# Fitting a helical minibinder to a thymidylate kinase-like domain

A surface that mixes hydrocarbon with polar groups poses a double problem: a binder must cover the nonpolar parts without cutting the polar ones off from water or another partner. The site studied here, on a thymidylate kinase-like domain-containing protein from a Deltaproteobacteria bacterium, was such a surface. Its helices and loops placed leucines, alanines and phenylalanines beside histidines, lysines and carboxylates.

Target sequence: MAASMVVVTGPDGSGKSTACAAVVAALQSKYGKESVASANIWDSMEGNFDKEAVVRYLGELDGAARVLFLFHALKHSVDLAQAKEPKLLLVDSYFYKYAAAEFTYGTAPKLVLGAAAGFEKPELTICLDLDAETALQRKGDSSRYESGGGKFTEFQKKMRTHWAVLESQYGPWTHVPAADAPEVVAAKVIAHIEAAGLCKSMR

Starting binder, 79 residues: MSEKEENQEYFRELAEVIEKVIKYFEATGDHEETYEMLERKIERIKEKFTNPYFNRFLASLKAIFDYMFEHYEKEEKKQ

In silico complex, binder last:
Amino acid sequence: MAASMVVVTGPDGSGKSTACAAVVAALQSKYGKESVASANIWDSMEGNFDKEAVVRYLGELDGAARVLFLFHALKHSVDLAQAKEPKLLLVDSYFYKYAAAEFTYGTAPKLVLGAAAGFEKPELTICLDLDAETALQRKGDSSRYESGGGKFTEFQKKMRTHWAVLESQYGPWTHVPAADAPEVVAAKVIAHIEAAGLCKSMR
Amino acid sequence: MSEKEENQEYFRELAEVIEKVIKYFEATGDHEETYEMLERKIERIKEKFTNPYFNRFLASLKAIFDYMFEHYEKEEKKQ
């Protein structure tokens, strides 16, 4: 039986990974460690691949090659988490963030959407909302991918249109303000998950 | 070869495969030949790197290409 999938997505610097970790820990404590799993793009590579080598080669890729690298790494990470047979799977970002970035880079939409066709629709998608300036203050530094090789805030603002298009196609999504303390954000995310009835199988 | 060096070589090989396969498809539009090229290149990596995690990672790549080509077929039929 497939897990109920919940996605926590949002712009770079919105605190997705911190919120995911806190939500997973809280739900595992409440419902049992084996009932709840999480996935992020790095899980398939952690312990098996050198992260700095991956980032370097990703930086050498362009267009379709880059998105295909990202999507299969993410797909593999999701599959590894699914193989643990949790009742609830929390996925960090899903393909949405990477698609938004690739659209901003000008990567052909047919390639991005074609590669995305292999990803199942989540039962619930929560989008963390944070303005680009606040996100930059929180990060302190940014990668080339997140900034387009330029200013982080300008690249992230360009992504806003693509985020809206992705929500129109893959939504509706539940929006959570992400400016609050991480534990407050996590509590709001958990409340939405419980209100959606996705914890009933774990009781 | 150290574990770190094997990782670097694997990702170098993988990036090259992705780039070559996509460039071939963009130049020819031939998804069947592109798929066969992908399978040949994946098999070469499997022979060179026997780590089970590498093989599972490659299976995910093949799956993404399968979905992508099915999507292209659907979009072409709409035209």
């Amino acid at each position: 039986m497939a897990a109920s999938m919940v996605v926590v997505t949002g712009p770079d610097g919105s605190g997705k990974s911190t919120a995911c970790a806190a939500v997973v820990a809280a739900l595992q404590s409440k419902y049992g460690k084996e009932s709840v799993a999480s996935a992020n793009i790095w899980d398939s590579m952690e312990g098996n691949f050198d992260k700095e080598a991956v980032v370097r080669y990703l930086g050498e890729l362009d267009g379709a090659a880059r998105v295909l690298f990202l999507f299969h790494a993410l797909k593999h990470s999701v599959d590894l988490a699914q193989a643990k047979e949790p009742k609830l799977l929390l996925v960090d970002s899903y393909f949405y963030k990477y698609a938004a970035a690739e659209f901003t880079y000008g990567t052909a939409p047919k390639l991005v959407l074609g590669a995305a066709a292999g990803f199942e629709k989540p039962e619930l998608t929560i989008c963390l909302d944070l303005d680009a300036e606040t996100a930059l203050q929180r990060k302190g530094d940014s990668s080339r991918y997140e900034s387009g090789g330029g200013k982080f805030t300008e690249f992230q603002k360009k992504m806003r249109t693509h985020w809206a298009v992705l929500e129109s196609q893959y939504g509706p999504w539940t929006h959570v303000p992400a400016a609050d303390a991480p534990e407050v954000v996590a509590a709001k995310v958990i409340a939405h998950i419980e209100a959606a009835g996705l914890c009933k199988s774990m009781r | 070869m150290s574990e770190k060096e094997e990782n670097q070589e694997y990702f170098r090989e993988l990036a090259e495969v992705i780039e070559k396969v996509i460039k071939y498809f963009e130049a020819t539009g031939d998804h069947e030949e592109t798929y066969e090229m992908l399978e040949r290149k994946i098999e070469r990596i499997k022979e060179k790197f026997t780590n089970p995690y590498f093989n599972r990672f490659l299976a995910s790549l093949k799956a993404i290409f399968d979905y992508m080509f099915e999507h292209y077929e659907k979009e072409e039929k709409k035209q």

None of these binders was made or assayed, and all structures and binding effects were computed.

The binder met the site with its first and third helices. At each step, a script made substitutions in the incumbent, the best design so far, and the variant was compared with it.

## Step 1: p.Phe11Ile and p.Glu19Phe

Together, p.Phe11Ile and p.Glu19Phe were expected to hurt binding. In helix 1, binder Phe11 had nestled among target Met45, Phe49, Val54, Tyr57 and Phe69, while binder Glu19 only grazed target Ala65. The variant could not be placed reliably. Isoleucine may have filled the aromatic hollow poorly, but the new ring at 19 could also have been responsible.

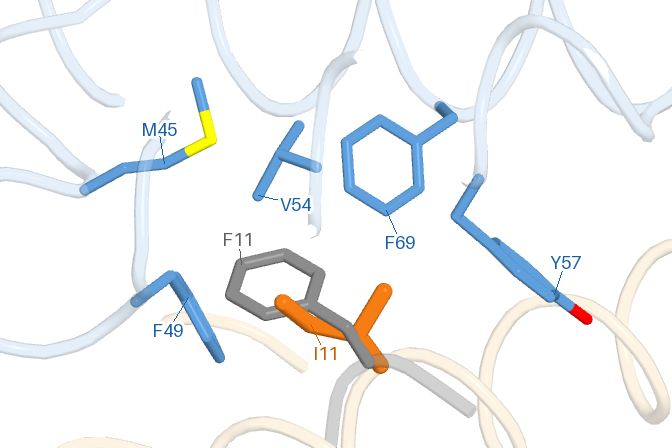
Binder p.Phe11Ile is shown with the old side chain in gray, the new one in orange, and target Met45, Phe49, Val54, Tyr57 and Phe69 in blue. Dashes in these pictures mark polar contacts in a single prediction; the text counts only contacts that most of the models share.

## Step 2: p.Leu61Asp

The substitution p.Leu61Asp was also expected to hurt. Binder Leu61, in helix 3, had rested against target His72, and with aspartate there no trustworthy complex emerged. Burying a carboxylate costs it its hydration, which a neighboring histidine probably could not repay.

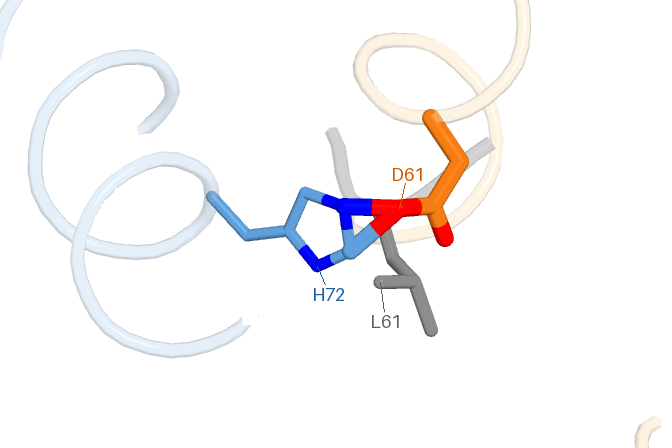
Binder p.Leu61Asp is shown beside target His72.

## Step 3: p.Glu26Asn

With p.Glu26Asn, the expected effect was again harmful. Binder Glu26, in helix 1, had only brushed target Ala64, yet the variant's placement was uncertain. So faint a contact did not explain the result, although asparagine's weaker preference for helices may have contributed.

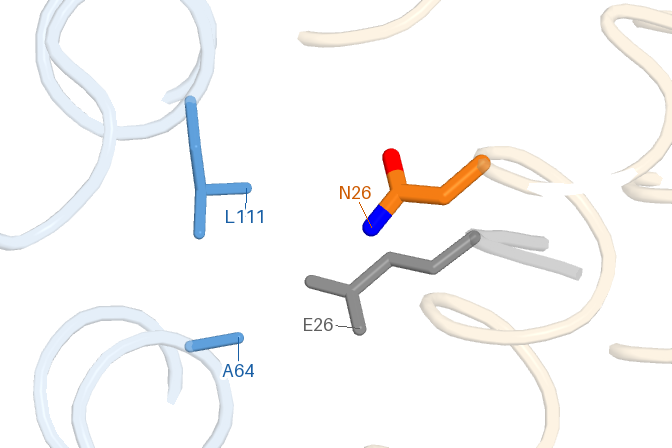
Binder p.Glu26Asn is shown with target Ala64 and Leu111.

## Step 4: p.Ile18Arg and p.Arg56Glu

Combining p.Ile18Arg with p.Arg56Glu was expected to hurt. Binder Ile18 had lain against target Ala65 and Phe69, and binder Arg56, in helix 3, against target His76. The model gave no dependable arrangement for the variant. A charged group on that nonpolar patch was a plausible cause, though it could not be separated from the charge reversal at 56. The starting design remained the incumbent.

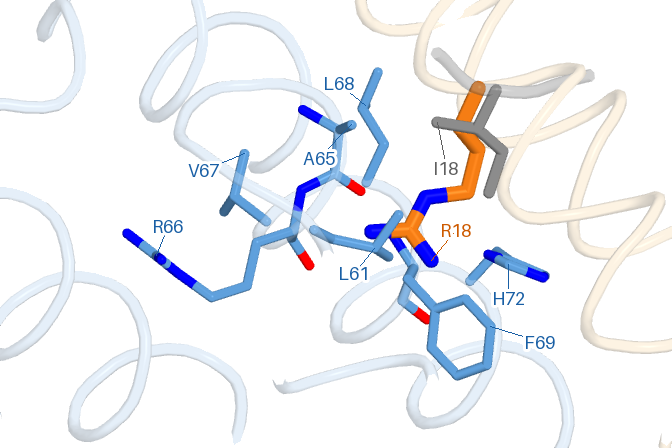
Binder p.Ile18Arg, laid onto the earlier design's pose, is shown near target Ala65, Leu68, Phe69 and His72.

## Step 5: p.Phe57Ser and p.Met68Leu

The pair p.Phe57Ser and p.Met68Leu was expected to help greatly, and both were carried forward. In helix 3, binder Phe57 had spread across target Ser44, Met45, Phe49, His72, Ala73 and His76; serine instead made a hydrogen bond to His72. Binder Met68 had touched target Leu68, Leu111 and Gly114. Its leucine replacement exchanged the first of these for Ala115 and gained a backbone-to-backbone hydrogen bond with Gly114.

In helix 1, binder Leu14 now reached target His72, and binder Ile22 reached target Leu111, although binder Ser60 lost its hydrogen bond to target His76. Removing the bulky ring may have let the helices settle differently, but neither substitution could be credited alone.

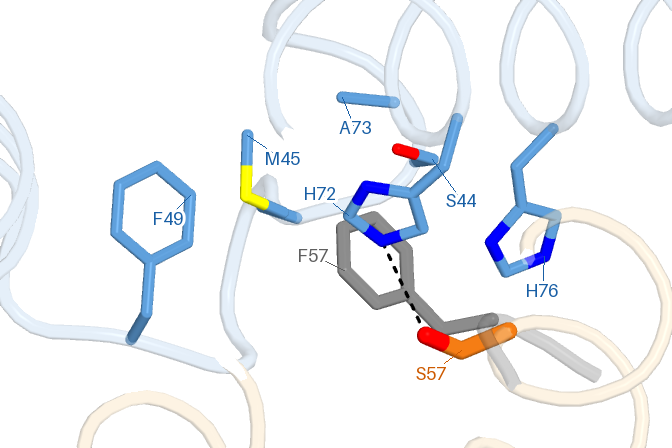
Binder p.Phe57Ser is shown with target Ser44, Met45, Phe49, His72, Ala73 and His76.

## Step 6: p.Phe54His

On this background, p.Phe54His was expected to help, and it joined the incumbent. Neither the old nor the new side chain at this helix 3 position held a steady contact with the target. Farther along, binder Tyr67 gained contact with target Phe119. A more polar ring may have suited a position no longer lying against target Phe49, but any benefit appeared indirect.

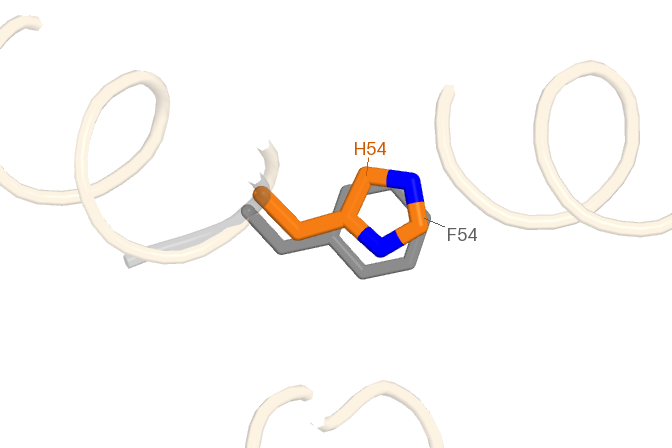
Binder p.Phe54His is shown with no target residue near enough to be drawn.

## Step 7: p.Asn7Lys and p.Leu68His

The variant carrying p.Asn7Lys and p.Leu68His was expected to hurt binding severely. Binder Asn7, in helix 1, had hydrogen-bonded to the backbone of target Asn48 and touched Phe49. Binder Leu68 had fitted against target Leu111, Gly114 and Ala115. No credible binding geometry remained. Lysine may have been too long for the first role, or histidine too polar for the second.

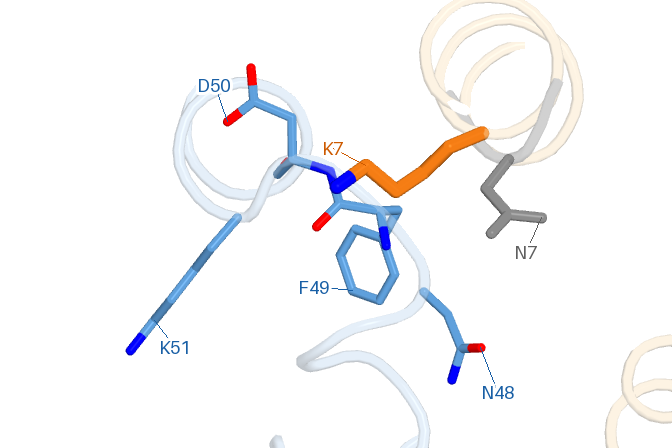
Binder p.Asn7Lys, laid onto the earlier design's pose, is shown with target Asn48, Phe49, Asp50 and Lys51.

## Step 8: p.Glu3Lys and p.His71Tyr

Introducing p.Glu3Lys with p.His71Tyr was expected to help, and both were kept. Binder residue 3 merely skimmed target Asn48 before and after. Near the end of helix 3, tyrosine preserved the histidine's contacts with target Gly114 and Ala117 and extended to Lys110. Binder Asn7, Tyr10 and Tyr53 also closed on target Met45. A larger ring plausibly suited the flat surface that glycine and alanine leave, though the charge reversal at 3 may have contributed.

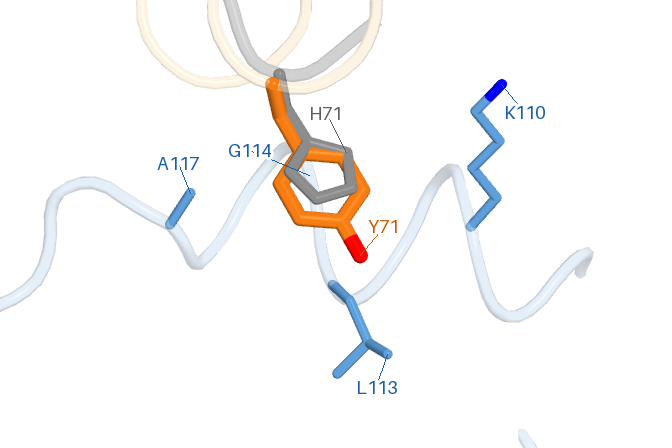
Binder p.His71Tyr is shown with target Lys110, Leu113, Gly114 and Ala117.

## Step 9: p.Lys4Ile

The substitution p.Lys4Ile was expected to make little difference and was not adopted. Binder Lys4 had lain along the target loop at Asn48, Phe49 and Asp50. Isoleucine lost Asp50, while binder Lys3 and Gln8 made new contacts with that loop, perhaps compensating. A positive charge at 4 therefore seemed dispensable.

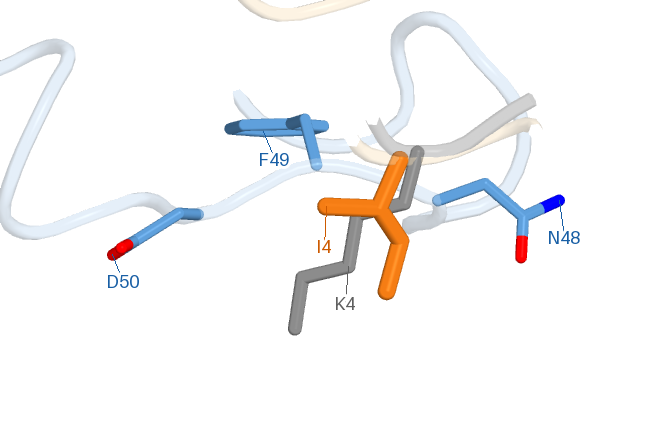
Binder p.Lys4Ile is shown with target Asn48, Phe49 and Asp50.

## Step 10: p.Tyr53Ala and p.Tyr67Gly

Removing two rings from helix 3, through p.Tyr53Ala and p.Tyr67Gly, was expected to hurt. Binder Tyr53 had covered target Met45, Glu46, His76 and Leu80, whereas alanine scarcely reached His76. Binder Tyr67 had spanned target Lys75, Ala115, Gly118 and Phe119, whereas glycine made only glancing contacts nearby. Lost packing was a likely cause, possibly compounded by glycine loosening the helix.

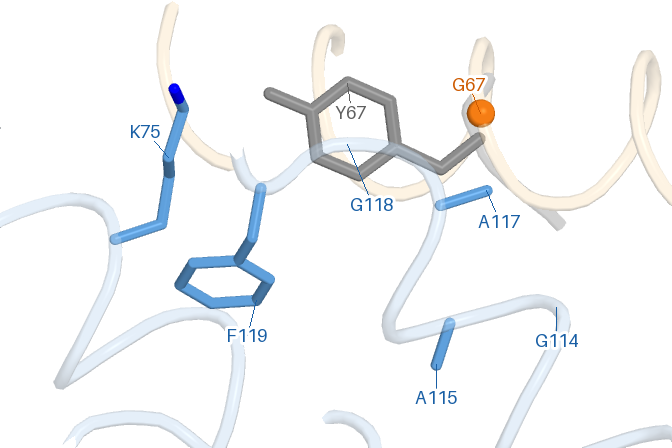
Binder p.Tyr67Gly is shown with target Lys75, Gly114, Ala115, Ala117, Gly118 and Phe119.

## Step 11: p.Ser60Gly and p.Phe65Ala

For p.Ser60Gly with p.Phe65Ala, the expected harm was large. Binder Ser60 had sat against target Lys75 and His76, and glycine kept no steady contact. Binder Phe65 had leaned on target Leu68, which alanine hardly reached. Binder Lys4 also withdrew from target Asn48 and Phe49. The substitutions may have weakened helix 3 and its support as well as its contact surface; their shares were unresolved.

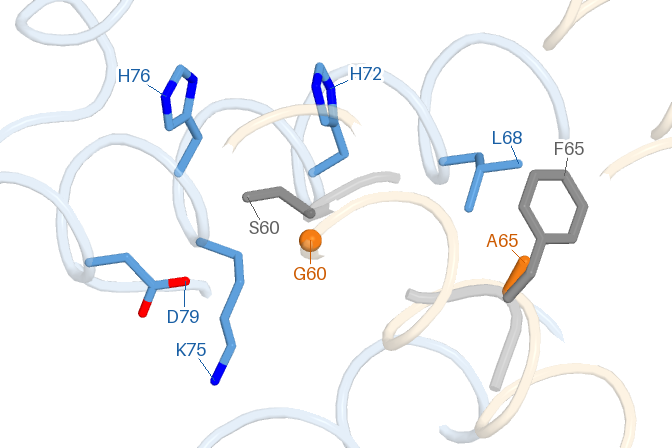
Binder p.Ser60Gly and p.Phe65Ala are shown with target Leu68, His72, Lys75, His76 and Asp79.

## Step 12: p.Ser57Glu

Taken alone, p.Ser57Glu was expected to hurt. Like the serine, glutamate hydrogen-bonded to target His72 and touched His76, and it also packed against His72. However, binder Asn7 and Tyr10 lost target Met45, and binder Phe11 lost target Phe69. The hydrogen bond was evidently not sufficient. A longer side chain may have propped the surfaces apart, as the original phenylalanine might have done.

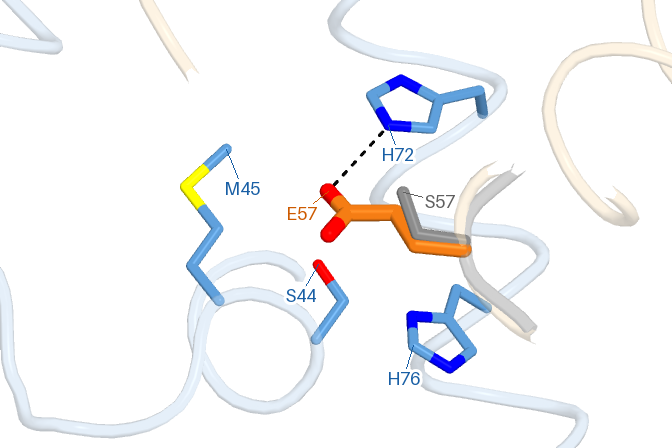
Binder p.Ser57Glu is shown with target Ser44, Met45, His72 and His76.

## Step 13: p.Glu19Gln and p.Ile22Val

No clear change was expected from p.Glu19Gln with p.Ile22Val, and the incumbent stood. Binder Glu19 had lain close to the like charge of target Asp62. Glutamine removed that repulsion, hydrogen-bonded to the Asp62 backbone and touched target Leu61. Valine at binder position 22 kept target Ala64, Ala65 and Leu68 but fell short of Leu111. A polar gain and a packing loss may have cancelled.

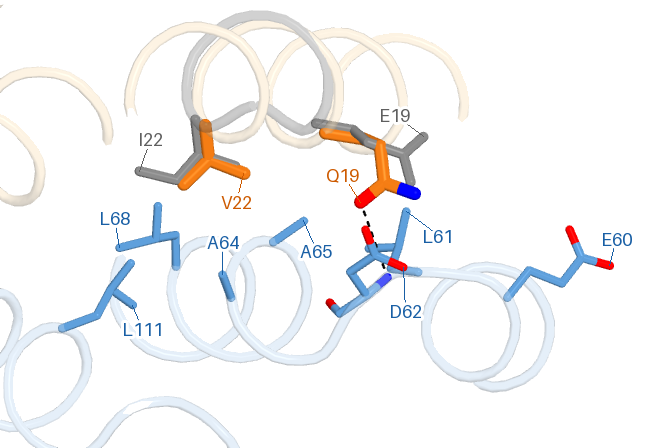
Binder p.Ile22Val and p.Glu19Gln are shown near target Leu61, Asp62, Ala64, Ala65, Leu68 and Leu111.

## Step 14: p.Tyr53Lys and p.His54Met

The combination of p.Tyr53Lys and p.His54Met was expected neither to help nor to hurt, and was set aside. Lysine gave up the tyrosine's contacts with target His76 and Leu80, but kept Met45 and formed a salt bridge with Glu46. Binder His54 had by now come to rest on target Met45, which methionine only brushed. The ion pair may have offset the lost packing.

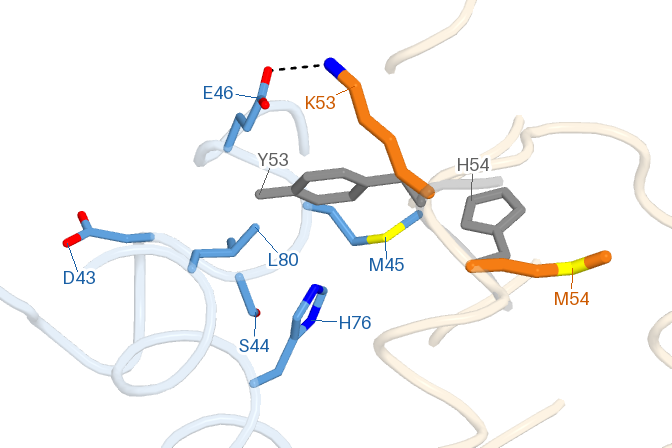
Binder p.Tyr53Lys and p.His54Met are shown near target Met45, Glu46, His76 and Leu80.

## Step 15: p.Leu14Arg and p.Lys23Ser

In helix 1, p.Leu14Arg with p.Lys23Ser was expected to hurt greatly. Binder Leu14 had packed against target Phe69 and His72; arginine offered only a hydrogen bond to His72. Serine at 23 lost the lysine's marginal contact with target Asp62, and binder Asn7, Tyr10 and His54 all left target Met45. A charge in the middle of the interface was the likelier culprit, although it was not tested alone.

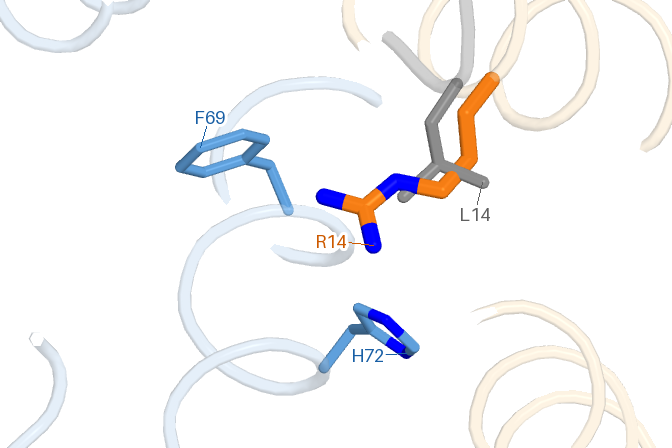
Binder p.Leu14Arg is shown with target Phe69 and His72.

## Step 16: p.Phe11Leu and p.Phe65Tyr

Though chemically conservative, p.Phe11Leu and p.Phe65Tyr were together expected to hurt. Leucine at binder position 11 kept target Phe49, Val54 and Phe69 and gained Tyr57, but lost Met45. Tyrosine at binder position 65 no longer held target Leu68, and binder Lys4 left the target loop. As in step 1, the hollow may have preferred an aromatic ring, but the added hydroxyl at 65 offered another explanation.

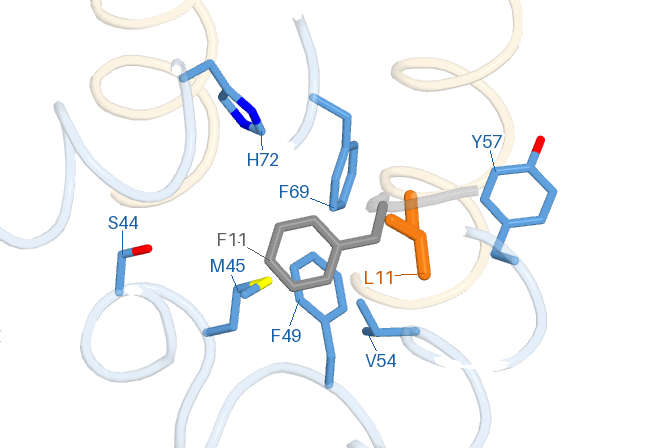
Binder p.Phe11Leu is shown near target Met45, Phe49, Val54, Tyr57 and Phe69.

## What the target asked of a binder

The best design was the incumbent from step 8, carrying p.Glu3Lys, p.Phe54His, p.Phe57Ser, p.Met68Leu and p.His71Tyr. Its interface was modelled with confidence, and it was predicted to bind far better than the starting design.

Best design: MSKKEENQEYFRELAEVIEKVIKYFEATGDHEETYEMLERKIERIKEKFTNPYHNRSLASLKAIFDYLFEYYEKEEKKQ

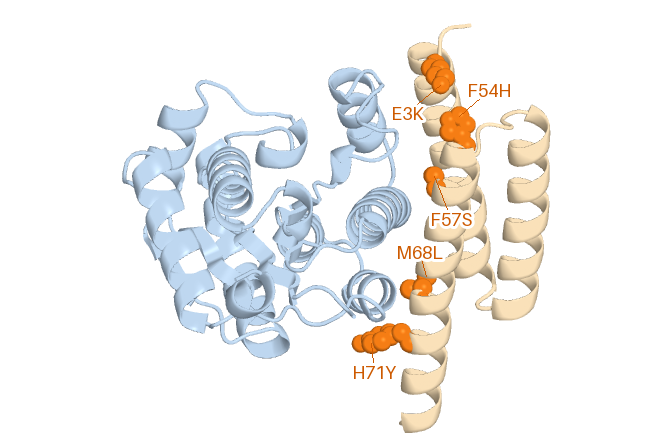
The whole complex is shown with the target in pale blue, the binder in pale orange, and side chains that differ from the start as orange spheres.

On helix 1, the predictions favored a nonpolar stripe: Phe11 in the hollow lined by target Met45, Phe49 and Phe69, followed by Leu14, Ile18 and Ile22 along the target helix from His72 to Ala64. Binder Asn7 supplied a hydrogen bond to the target loop's backbone.

On helix 3, they favored small, polar Ser57 and Ser60 opposite target His72 and His76, with histidine preferred to phenylalanine at 54. Binder Leu61, Phe65 and the unvaried Ile64 provided central packing. Binder Leu68, Tyr67 and Tyr71 covered the target stretch from Lys110 to Phe119. Binder position 4 tolerated isoleucine, and position 53 appeared to accept either a broad ring or a lysine paired with target Glu46.

The predictions disfavored aspartate at binder position 61, glutamate at 57 and, for unclear reasons, asparagine at 26. On the less certain evidence of paired substitutions, they also argued against arginine at 14 or 18, glycine in helix 3, and replacing Asn7, Phe11, Phe65 or Leu68. Overall, they favored hydrocarbon over the target's nonpolar patches and little bulk where position 57 met its histidines.